# Fitting a helical minibinder to an LppP/LprE lipoprotein

A row of β-strands with exposed hydrophobic side chains poses an awkward chemical problem. A binder must cover the nonpolar surface while accommodating the charged residues and backbone groups around it, which are costly to bury without a partner. Here that surface belonged to an LppP/LprE family lipoprotein from Rothia, possibly a single domain of it, and the binder had 67 residues and three helices. All structures and binding effects described here were computed, and nothing was measured.

Target sequence: MPENIPTKNPELNTYDPCAEFSWITMDLKNGTGSSPAHLLFFSHGEFIGVAEQKPFGKFVPHRLSPTSVEVRYVYPKADECNACATGQAISVYTFDPQTRQVSRTGELPPVN

Starting binder: MEPEFSADLKQLIKAIEEGKQSKRSLRQLLRAMRELVESYADDPEDYRKFKEVYLQIKKVYEKIIKR

Here is the predicted structure of the unmutated complex.
Amino acid sequence: MPENIPTKNPELNTYDPCAEFSWITMDLKNGTGSSPAHLLFFSHGEFIGVAEQKPFGKFVPHRLSPTSVEVRYVYPKADECNACATGQAISVYTFDPQTRQVSRTGELPPVN
Amino acid sequence: MEPEFSADLKQLIKAIEEGKQSKRSLRQLLRAMRELVESYADDPEDYRKFKEVYLQIKKVYEKIIKR
Repeated sequence: MPENIPTKNPELNTYDPCAEFSWITMDLKNGTGSSPAHLLFFSHGEFIGVAEQKPFGKFVPHRLSPTSVEVRYVYPKADECNACATGQAISVYTFDPQTRQVSRTGELPPVN
Repeated sequence: MEPEFSADLKQLIKAIEEGKQSKRSLRQLLRAMRELVESYADDPEDYRKFKEVYLQIKKVYEKIIKR
């Protein structure tokens, strides 16, 4: 279903200097459906890293807990146009307050 | 110039300007933004756009360091 194509999502930016773990989505205007966005992580208002350095296109974040976020990446499958993308890869990013590092489990979009 | 950036970049810059980042966190952010720009070496349009983001963040960093 094309409902997984990103539209307005209130969880794209949850930045909160009081939160143990929050994020800002950095998205380019005038991009196509596959044009990249990046997810930047913060803890107590301080920057602690980016989700991925590689440009995997658009994504839909959803908070799972005070220290974790599920990120659904949307990508065009072979022979799909960018506006018709139906590929999904789901990752979970978890912040560890002891190490102050973010780790990922799950899948990323395929690399060409 | 700057009209190509989302409201989210404005929020990030506001958070940085309000002095909520340590020097260490600002250097880490600046490094991360530079590395994002480098990942677009083969895409000149996106390289240019993300380089503008990096330069905006660097300008804010320099203002904070001098205060």

A script chose the substitutions. Each mutant was built on, and compared with, the best design up to that point, called the current lead.

## Helices across the sheet

With Pro3Leu + Gln28Arg + Tyr40His + Lys49Ala, the design was expected to be a stronger binder, and this mutant became the current lead. His40, in helix 2, kept the tyrosine's hydrogen bond to target His38 and its packing against target Pro36 and Pro55, but no longer packed on His38. Arg28 only grazed target Phe47, where the glutamine had rested. Ala49 still met target Leu28, and position 3 still had no lasting contact. A smaller polar ring may have suited position 40, although the gain belonged to the whole set.

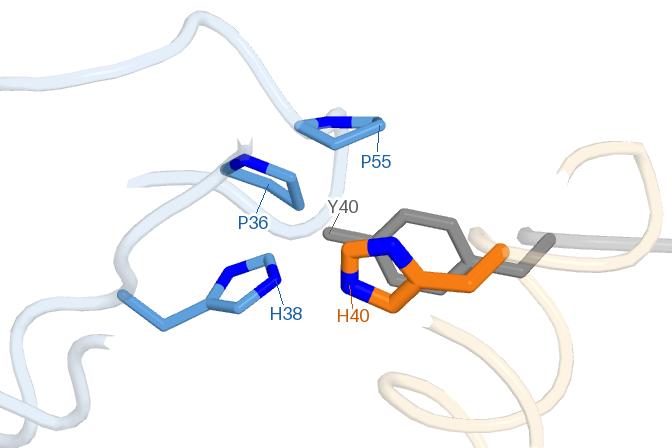
Tyr40His beside target Pro36, His38 and Pro55, with the old side chain gray, the new one orange and the target's residues blue. The close-ups each come from a single predicted structure, whose polar contacts are dashed; the text counts only contacts that most of the models share.

Asp8Ile + Ala15Leu + Ser39Tyr + Asp46Val was inferior by the score. In helix 1, Ile8 reached target Ile24 but could not keep the aspartate's hydrogen bond to target Asn13. Tyr39 likewise traded a hydrogen bond, to the backbone of target Gln53, for packing on Lys54 and Pro55. Leu15 and Val46 kept their predecessors' partners. The added nonpolar surface perhaps failed to repay the lost polar contacts.

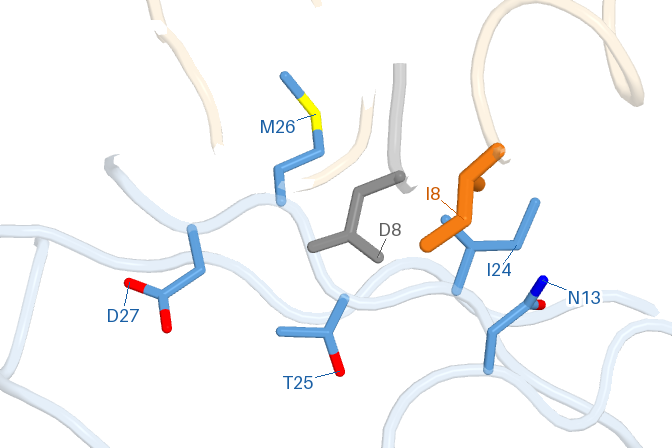
Asp8Ile near target Asn13, Ile24 and Met26.

A weaker binder was expected from His40Phe + Val53Ile. Ile53, in helix 3, lay on target Met26 as valine had. Phenylalanine has no ring nitrogen for hydrogen bonding, and Phe40 lost target His38 and Pro55, retaining only Pro36. Binder Leu36 and Ser39 also let go of target Gln53, suggesting that this end of helix 2 had loosened.

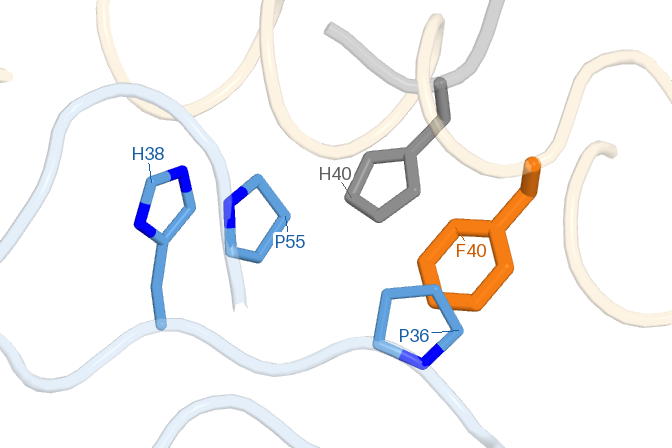
His40Phe with target Pro36, His38 and Pro55.

Gln11Leu + Leu29Tyr + Glu35Thr + His40Tyr was far inferior by the score. Restored Tyr40 still hydrogen-bonded to target His38, so that bond alone was no guarantee. Tyr29 stayed on target Phe47 and also reached target Leu40, while the partners at positions 11 and 35 were unchanged. Binder Ser39 lost its bond to target Gln53. Larger rings might have crowded helix 2, but the contacts did not explain so large a drop.

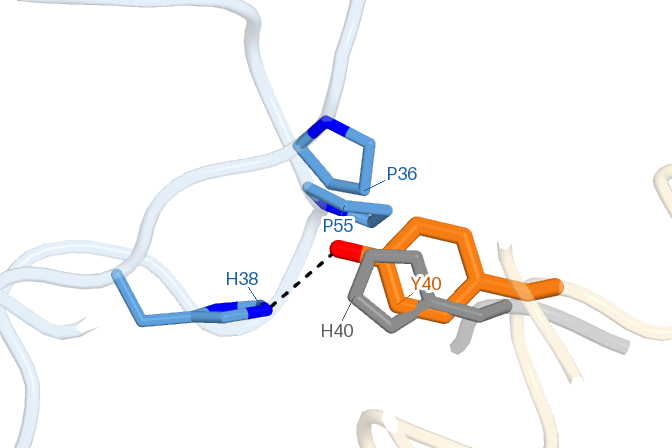
His40Tyr with target Pro36, His38 and Pro55.

## The hydrophobic patch and its rim

The Leu29Lys + Ala49Leu mutant was expected to be a weaker binder. It adopted a different pose, in which Lys29 had left target Phe47 and merely brushed Gln53, and position 49 had moved from target Leu28 to Ile24. Leucine can lie against an aromatic ring and exclude water, whereas lysine's charged tip needs solvation, a plausible reason for the rearrangement.

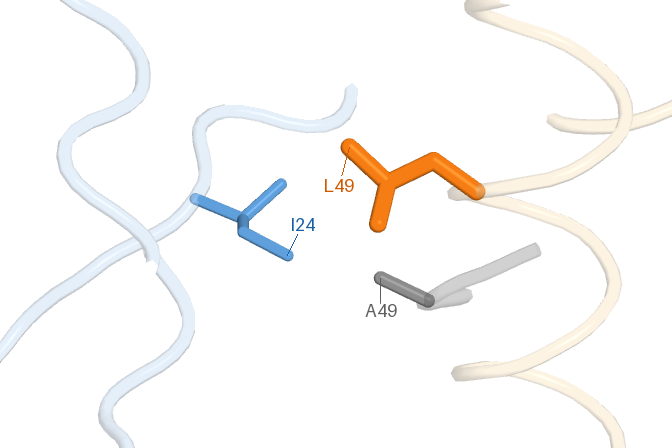
Ala49Leu near target Ile24, with the earlier binder overlaid on the mutant's pose.

Ala15Leu + Met33Phe also came out inferior by the score. Methionine at position 33 of helix 2 had scarcely reached target Leu40, while phenylalanine packed against both Leu40 and Met26. Leu15 remained on target Tyr15, and binder Gln21 lost its packing on target Glu46. The new hydrophobic contacts looked reasonable, but a rigid ring or a bulkier residue at 15 may have fitted less comfortably.

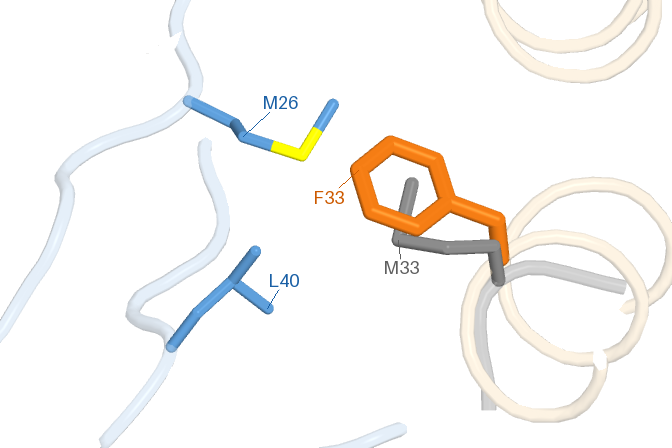
Met33Phe against target Met26 and Leu40.

For Glu2Gln + Leu12Gln + Ala15Val + Ser25Thr, the expectation was a weaker binder. Leu12 had packed on target Ile24 and Phe42; glutamine kept Ile24 and touched Tyr15, but gave up Phe42, which binder Ile16 now contacted. Thr25 packed on target Glu46 and Phe47 without the serine's hydrogen bond to the Phe47 backbone. Val15 stayed on target Tyr15, and position 2 lost a marginal contact. Both the amide in a nonpolar site and the missing bond were plausible costs.

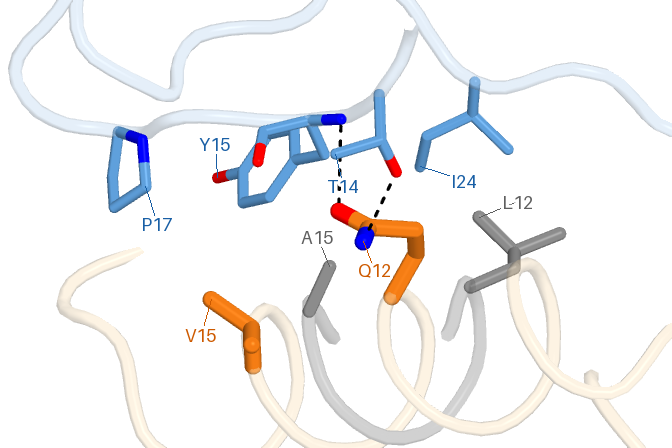
Leu12Gln and Ala15Val near target Tyr15, Pro17 and Ile24, with the earlier binder overlaid.

The score judged Gly19Ala + His40Phe inferior. Position 19, in a loop, stayed clear of the target. Phe40 this time packed on target Pro36, His38 and Pro55, again without a hydrogen bond, and binder Ser39 switched its bond from target Gln53 to His38. Binder Phe50 lost target His38, as it had in the earlier Phe40 mutant. Together, the two cases suggested that ring packing could not replace histidine here.

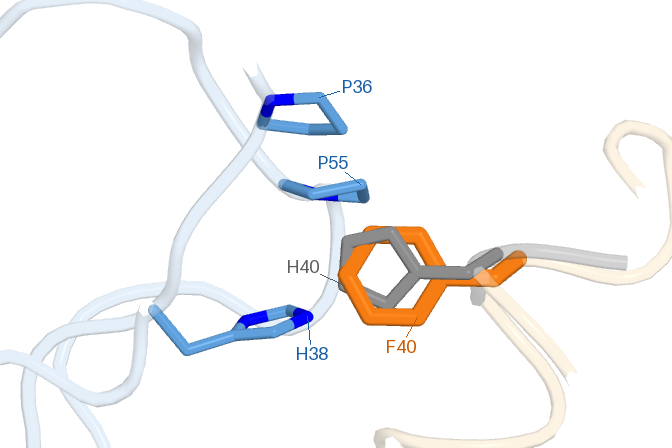
His40Phe, in the Gly19Ala mutant, beside target Pro36, His38 and Pro55.

## Helix 1 and its neighbours

Ser6Ala + Asp8Val was about level by the score, and the current lead stayed. Position 6 had no lasting contact in either form. Val8 gave up the hydrogen bond to target Asn13 and settled against Met26 and Leu28, while binder Arg28 gained a bond to the backbone of target Ile48. These changes may have cancelled, so aspartate was not indispensable in this design.

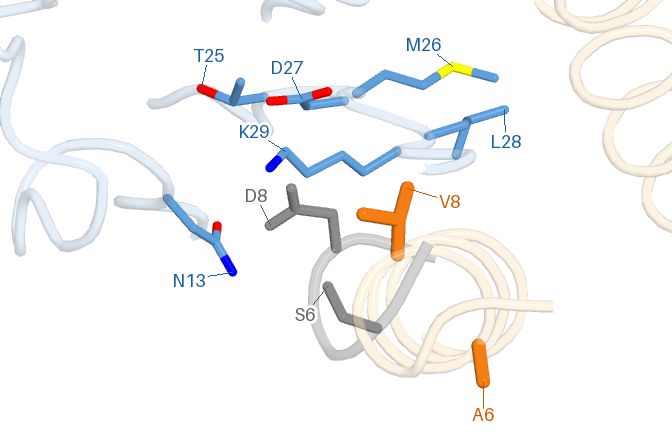
Asp8Val and Ser6Ala near target Asn13, Met26 and Leu28.

Asp8Asn + Leu29Lys was expected to be a much weaker binder. It could not be placed reliably on the target, so no new contacts could be read. Asparagine could in principle have kept a hydrogen bond to target Asn13. Suspicion therefore fell more on Lys29, which again replaced the leucine on target Phe47 with a charge.

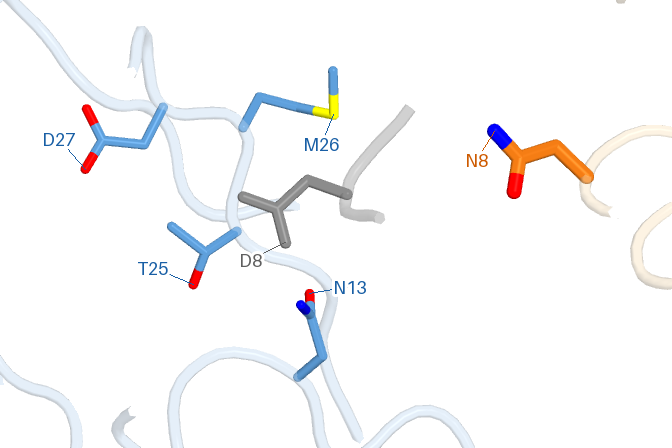
Asp8Asn near target Asn13, Thr25 and Asp27, with the mutant overlaid on the earlier pose.

Lys10Ala + Ala15Arg was superior by the score, and both substitutions passed into the current lead. Position 10 stayed off the target, but Arg15 extended the contact with target Tyr15 to Pro17. Binder Asp8 and Leu12 also came to pack on that tyrosine, and Arg28 bonded to the target Ile48 backbone. Binder Ser39 and Ala49 lost their contacts with target Gln53 and Leu28, respectively. Arginine can lay its long chain along a ring while keeping its charge in water, which may have suited this rim better than leucine or valine.

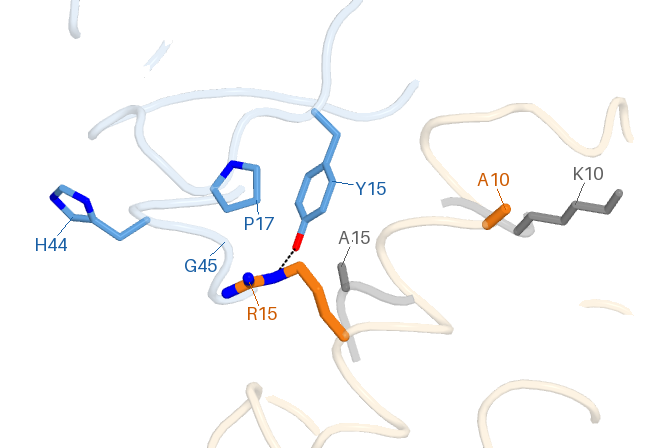
Ala15Arg and Lys10Ala with target Tyr15, Pro17, His44 and Gly45, with the earlier binder overlaid.

A much weaker binder was expected from Glu2Gln + Leu29Asn. Gln2 lost the backbone hydrogen bond and packing that Glu2 now made with target Lys29. Asn29 stopped packing on target Phe47 and instead bonded to the backbone of Gly45 and Phe47. The pose shifted, and binder Asp8 and Gln11 left target Tyr15. The new hydrogen bonds apparently could not make up for these losses.

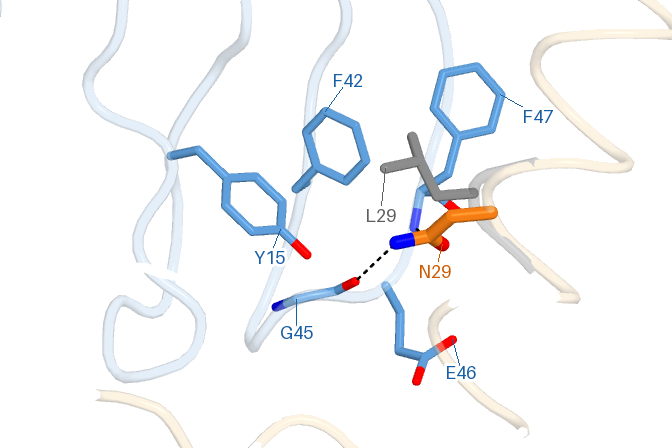
Leu29Asn near target Gly45, Glu46 and Phe47, with the earlier binder overlaid.

Leu12Asn + Leu36Phe proved far inferior by the score, and no dependable binding arrangement emerged. Leu12 had been nestled among target Tyr15, Ile24 and Phe42, and Leu36 against target His38 and Gln53. Asparagine was probably too polar for the first site, and phenylalanine possibly too bulky for the second, but their effects could not be separated.

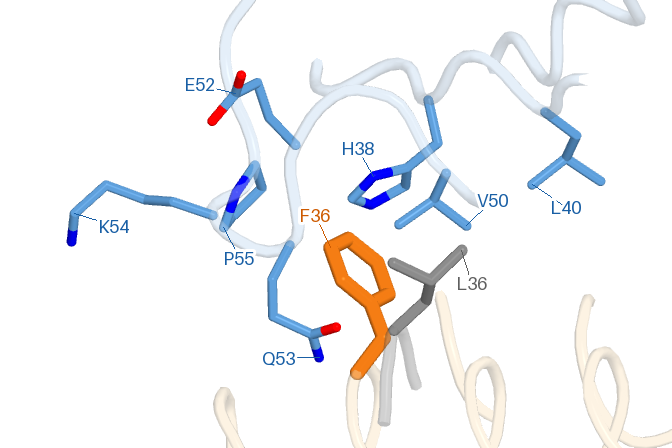
Leu36Phe near target His38, Leu40 and Gln53, with the mutant overlaid on the earlier pose.

## The N-terminal segment and the first helical hairpin

Met1Ile + Glu4Lys was expected to bind about as strongly as the current lead, and was not kept. Lys4 preserved the backbone hydrogen bond to target Asp27, added a salt bridge to it and packed on Asp27 and Lys29. Ile1, however, lost the methionine's contact with target Leu28. The changes may have offset each other, and water-exposed salt bridges often contribute little anyway.

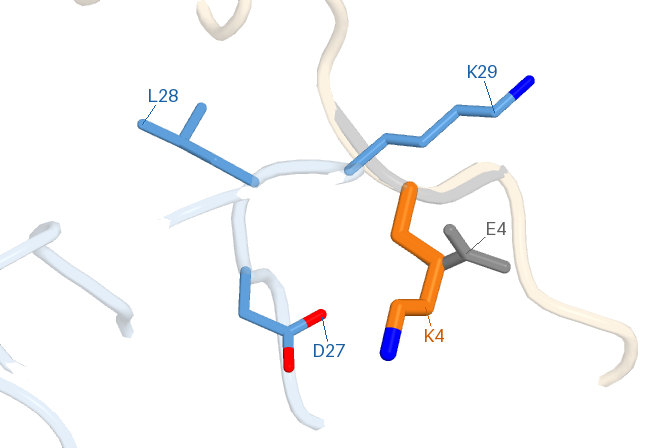
Glu4Lys beside target Asp27, Leu28 and Lys29.

By the score, Leu9Ala + Leu12Arg + Arg28Met + Glu35Leu was far inferior. With no trustworthy pose, only the former contacts offered clues. Leu9 had grazed target Ile24, Arg28 had engaged target Phe47 and Ile48, and the backbone of Glu35 had bonded to target Gln53. Arg12 would have brought a charge into the hydrophobic site beside target Phe42, making it a likely contributor.

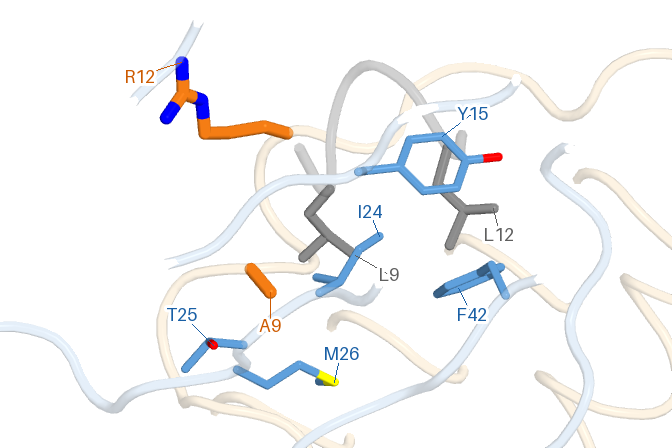
Leu12Arg and Leu9Ala near target Tyr15, Ile24 and Phe42, with the mutant overlaid on the earlier pose.

Phe5Pro + Gln21Ile was expected to be a stronger binder and took over as the current lead. Position 5 had no lasting target contact before or after. In the loop between helices 1 and 2, Gln21 had hydrogen-bonded to the backbone of target Gly45 and Phe47, whereas Ile21 only skimmed Tyr15, Gly45 and Glu46. Binder Ser25 took up the bond to Phe47 and packed on Glu46, while Ser39 lost target Pro55. Proline may have stiffened the N-terminal segment, or helix 2 may have seated better; the contacts did not settle it.

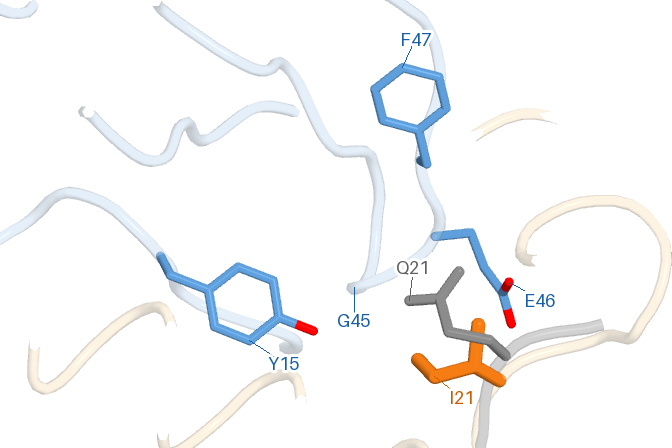
Gln21Ile near target Tyr15, Gly45, Glu46 and Phe47.

Glu2Pro + Asp8Val gave what was expected to be a much weaker binder. Pro2, lacking both a charge and a backbone NH, still touched target Lys29 but lost the salt bridge and backbone bond to it. Val8 gave up hydrogen bonds to target Thr14 and Tyr15 and made only glancing contacts. Binder Glu4 and Leu9 also came away from target Asp27 and Ile24. Since Val8 had been tolerated earlier, either Pro2 was mainly responsible or Asp8 mattered more with its new partners.

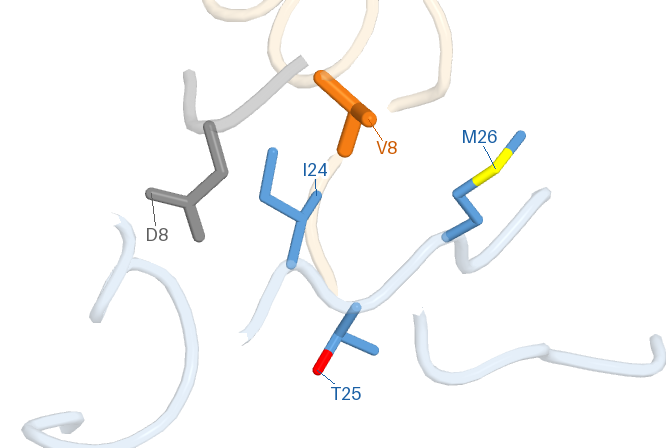
Asp8Val near target Ile24, Thr25 and Met26, with the earlier binder overlaid.

## The helix faces toward target Ile24 and His38

The score placed Glu2Asp + Leu12Pro + Lys20Asn + Leu36Gly as far inferior. In a shifted pose, Pro12 kept target Ile24 and met Asn13 and Met26, but abandoned Tyr15 and Phe42. Gly36 hardly reached target His38 and Gln53, and Asp2 and Asn20 had no lasting partners. Proline and glycine both tend to destabilize helices, so the binder's fold may have suffered along with its packing.

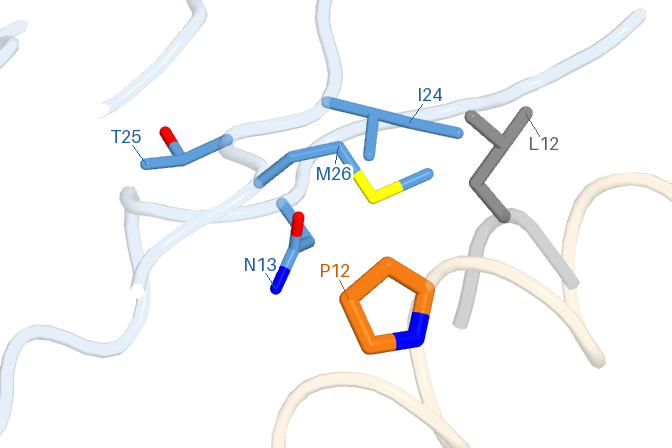
Leu12Pro near target Asn13, Ile24 and Met26, with the earlier binder overlaid.

Glu35Ser + Leu36Thr was expected to be a far weaker binder. Thr36 kept target His38 but lost Gln53, and Ser35 lost the glutamate's faint contact with that same glutamine. Far away, binder Glu2 and Glu4 lost their backbone bonds to target Lys29 and Asp27. Short, β-branched threonine probably filled the site less well than leucine, although that did not explain the distant losses.

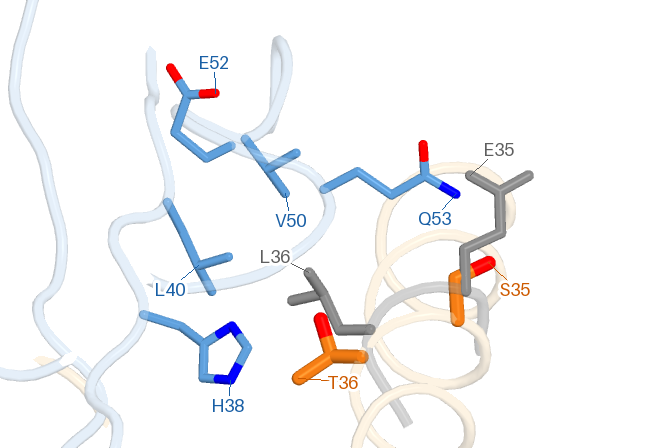
Leu36Thr and Glu35Ser near target His38, Leu40 and Gln53.

## What this target wants

The best design overall carried Pro3Leu + Phe5Pro + Lys10Ala + Ala15Arg + Gln21Ile + Gln28Arg + Tyr40His + Lys49Ala. It was far superior to the start by the score, and its interface was predicted with confidence.

Final binder: MELEPSADLAQLIKRIEEGKISKRSLRRLLRAMRELVESHADDPEDYRAFKEVYLQIKKVYEKIIKR

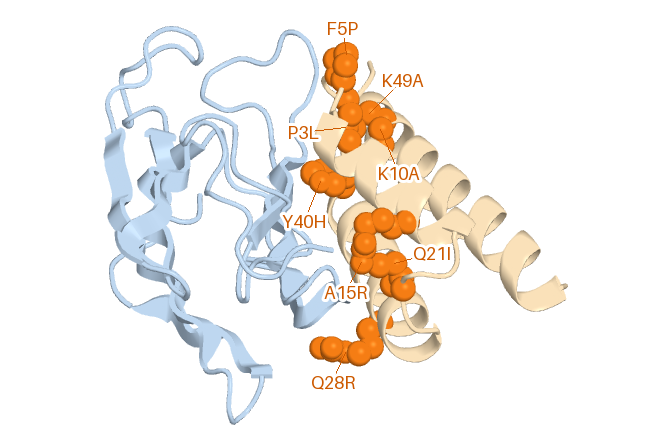
The final complex, with the target pale blue, the binder pale orange and side chains that differ from the start as orange spheres.

The predictions favored a hydrophobic core of moderately sized side chains: binder Leu12 on target Tyr15, Ile24 and Phe42, Leu29 on target Phe47, and Leu36 on target His38 and Gln53. Every mutant that replaced one of these leucines fared worse, although always with other substitutions present. Binder Met33, Phe50 and Val53 covered target Met26.

At the rim, the predictions favored side chains combining packing with hydrogen bonding: binder His40 at target His38, Arg15 at target Tyr15, and Ser25 and Arg28 along target Glu46 and Phe47. Binder Glu2 and Glu4 paired through their backbones with target Lys29 and Asp27, and Asp8 bonded to target Thr14 and Tyr15.

They disfavored polar or charged residues at binder positions 12 and 29, bulkier rings at 29, 36 and 40, and short or helix-breaking replacements for the core leucines. Extra hydrophobic bulk or an added salt bridge did not reliably raise predicted affinity.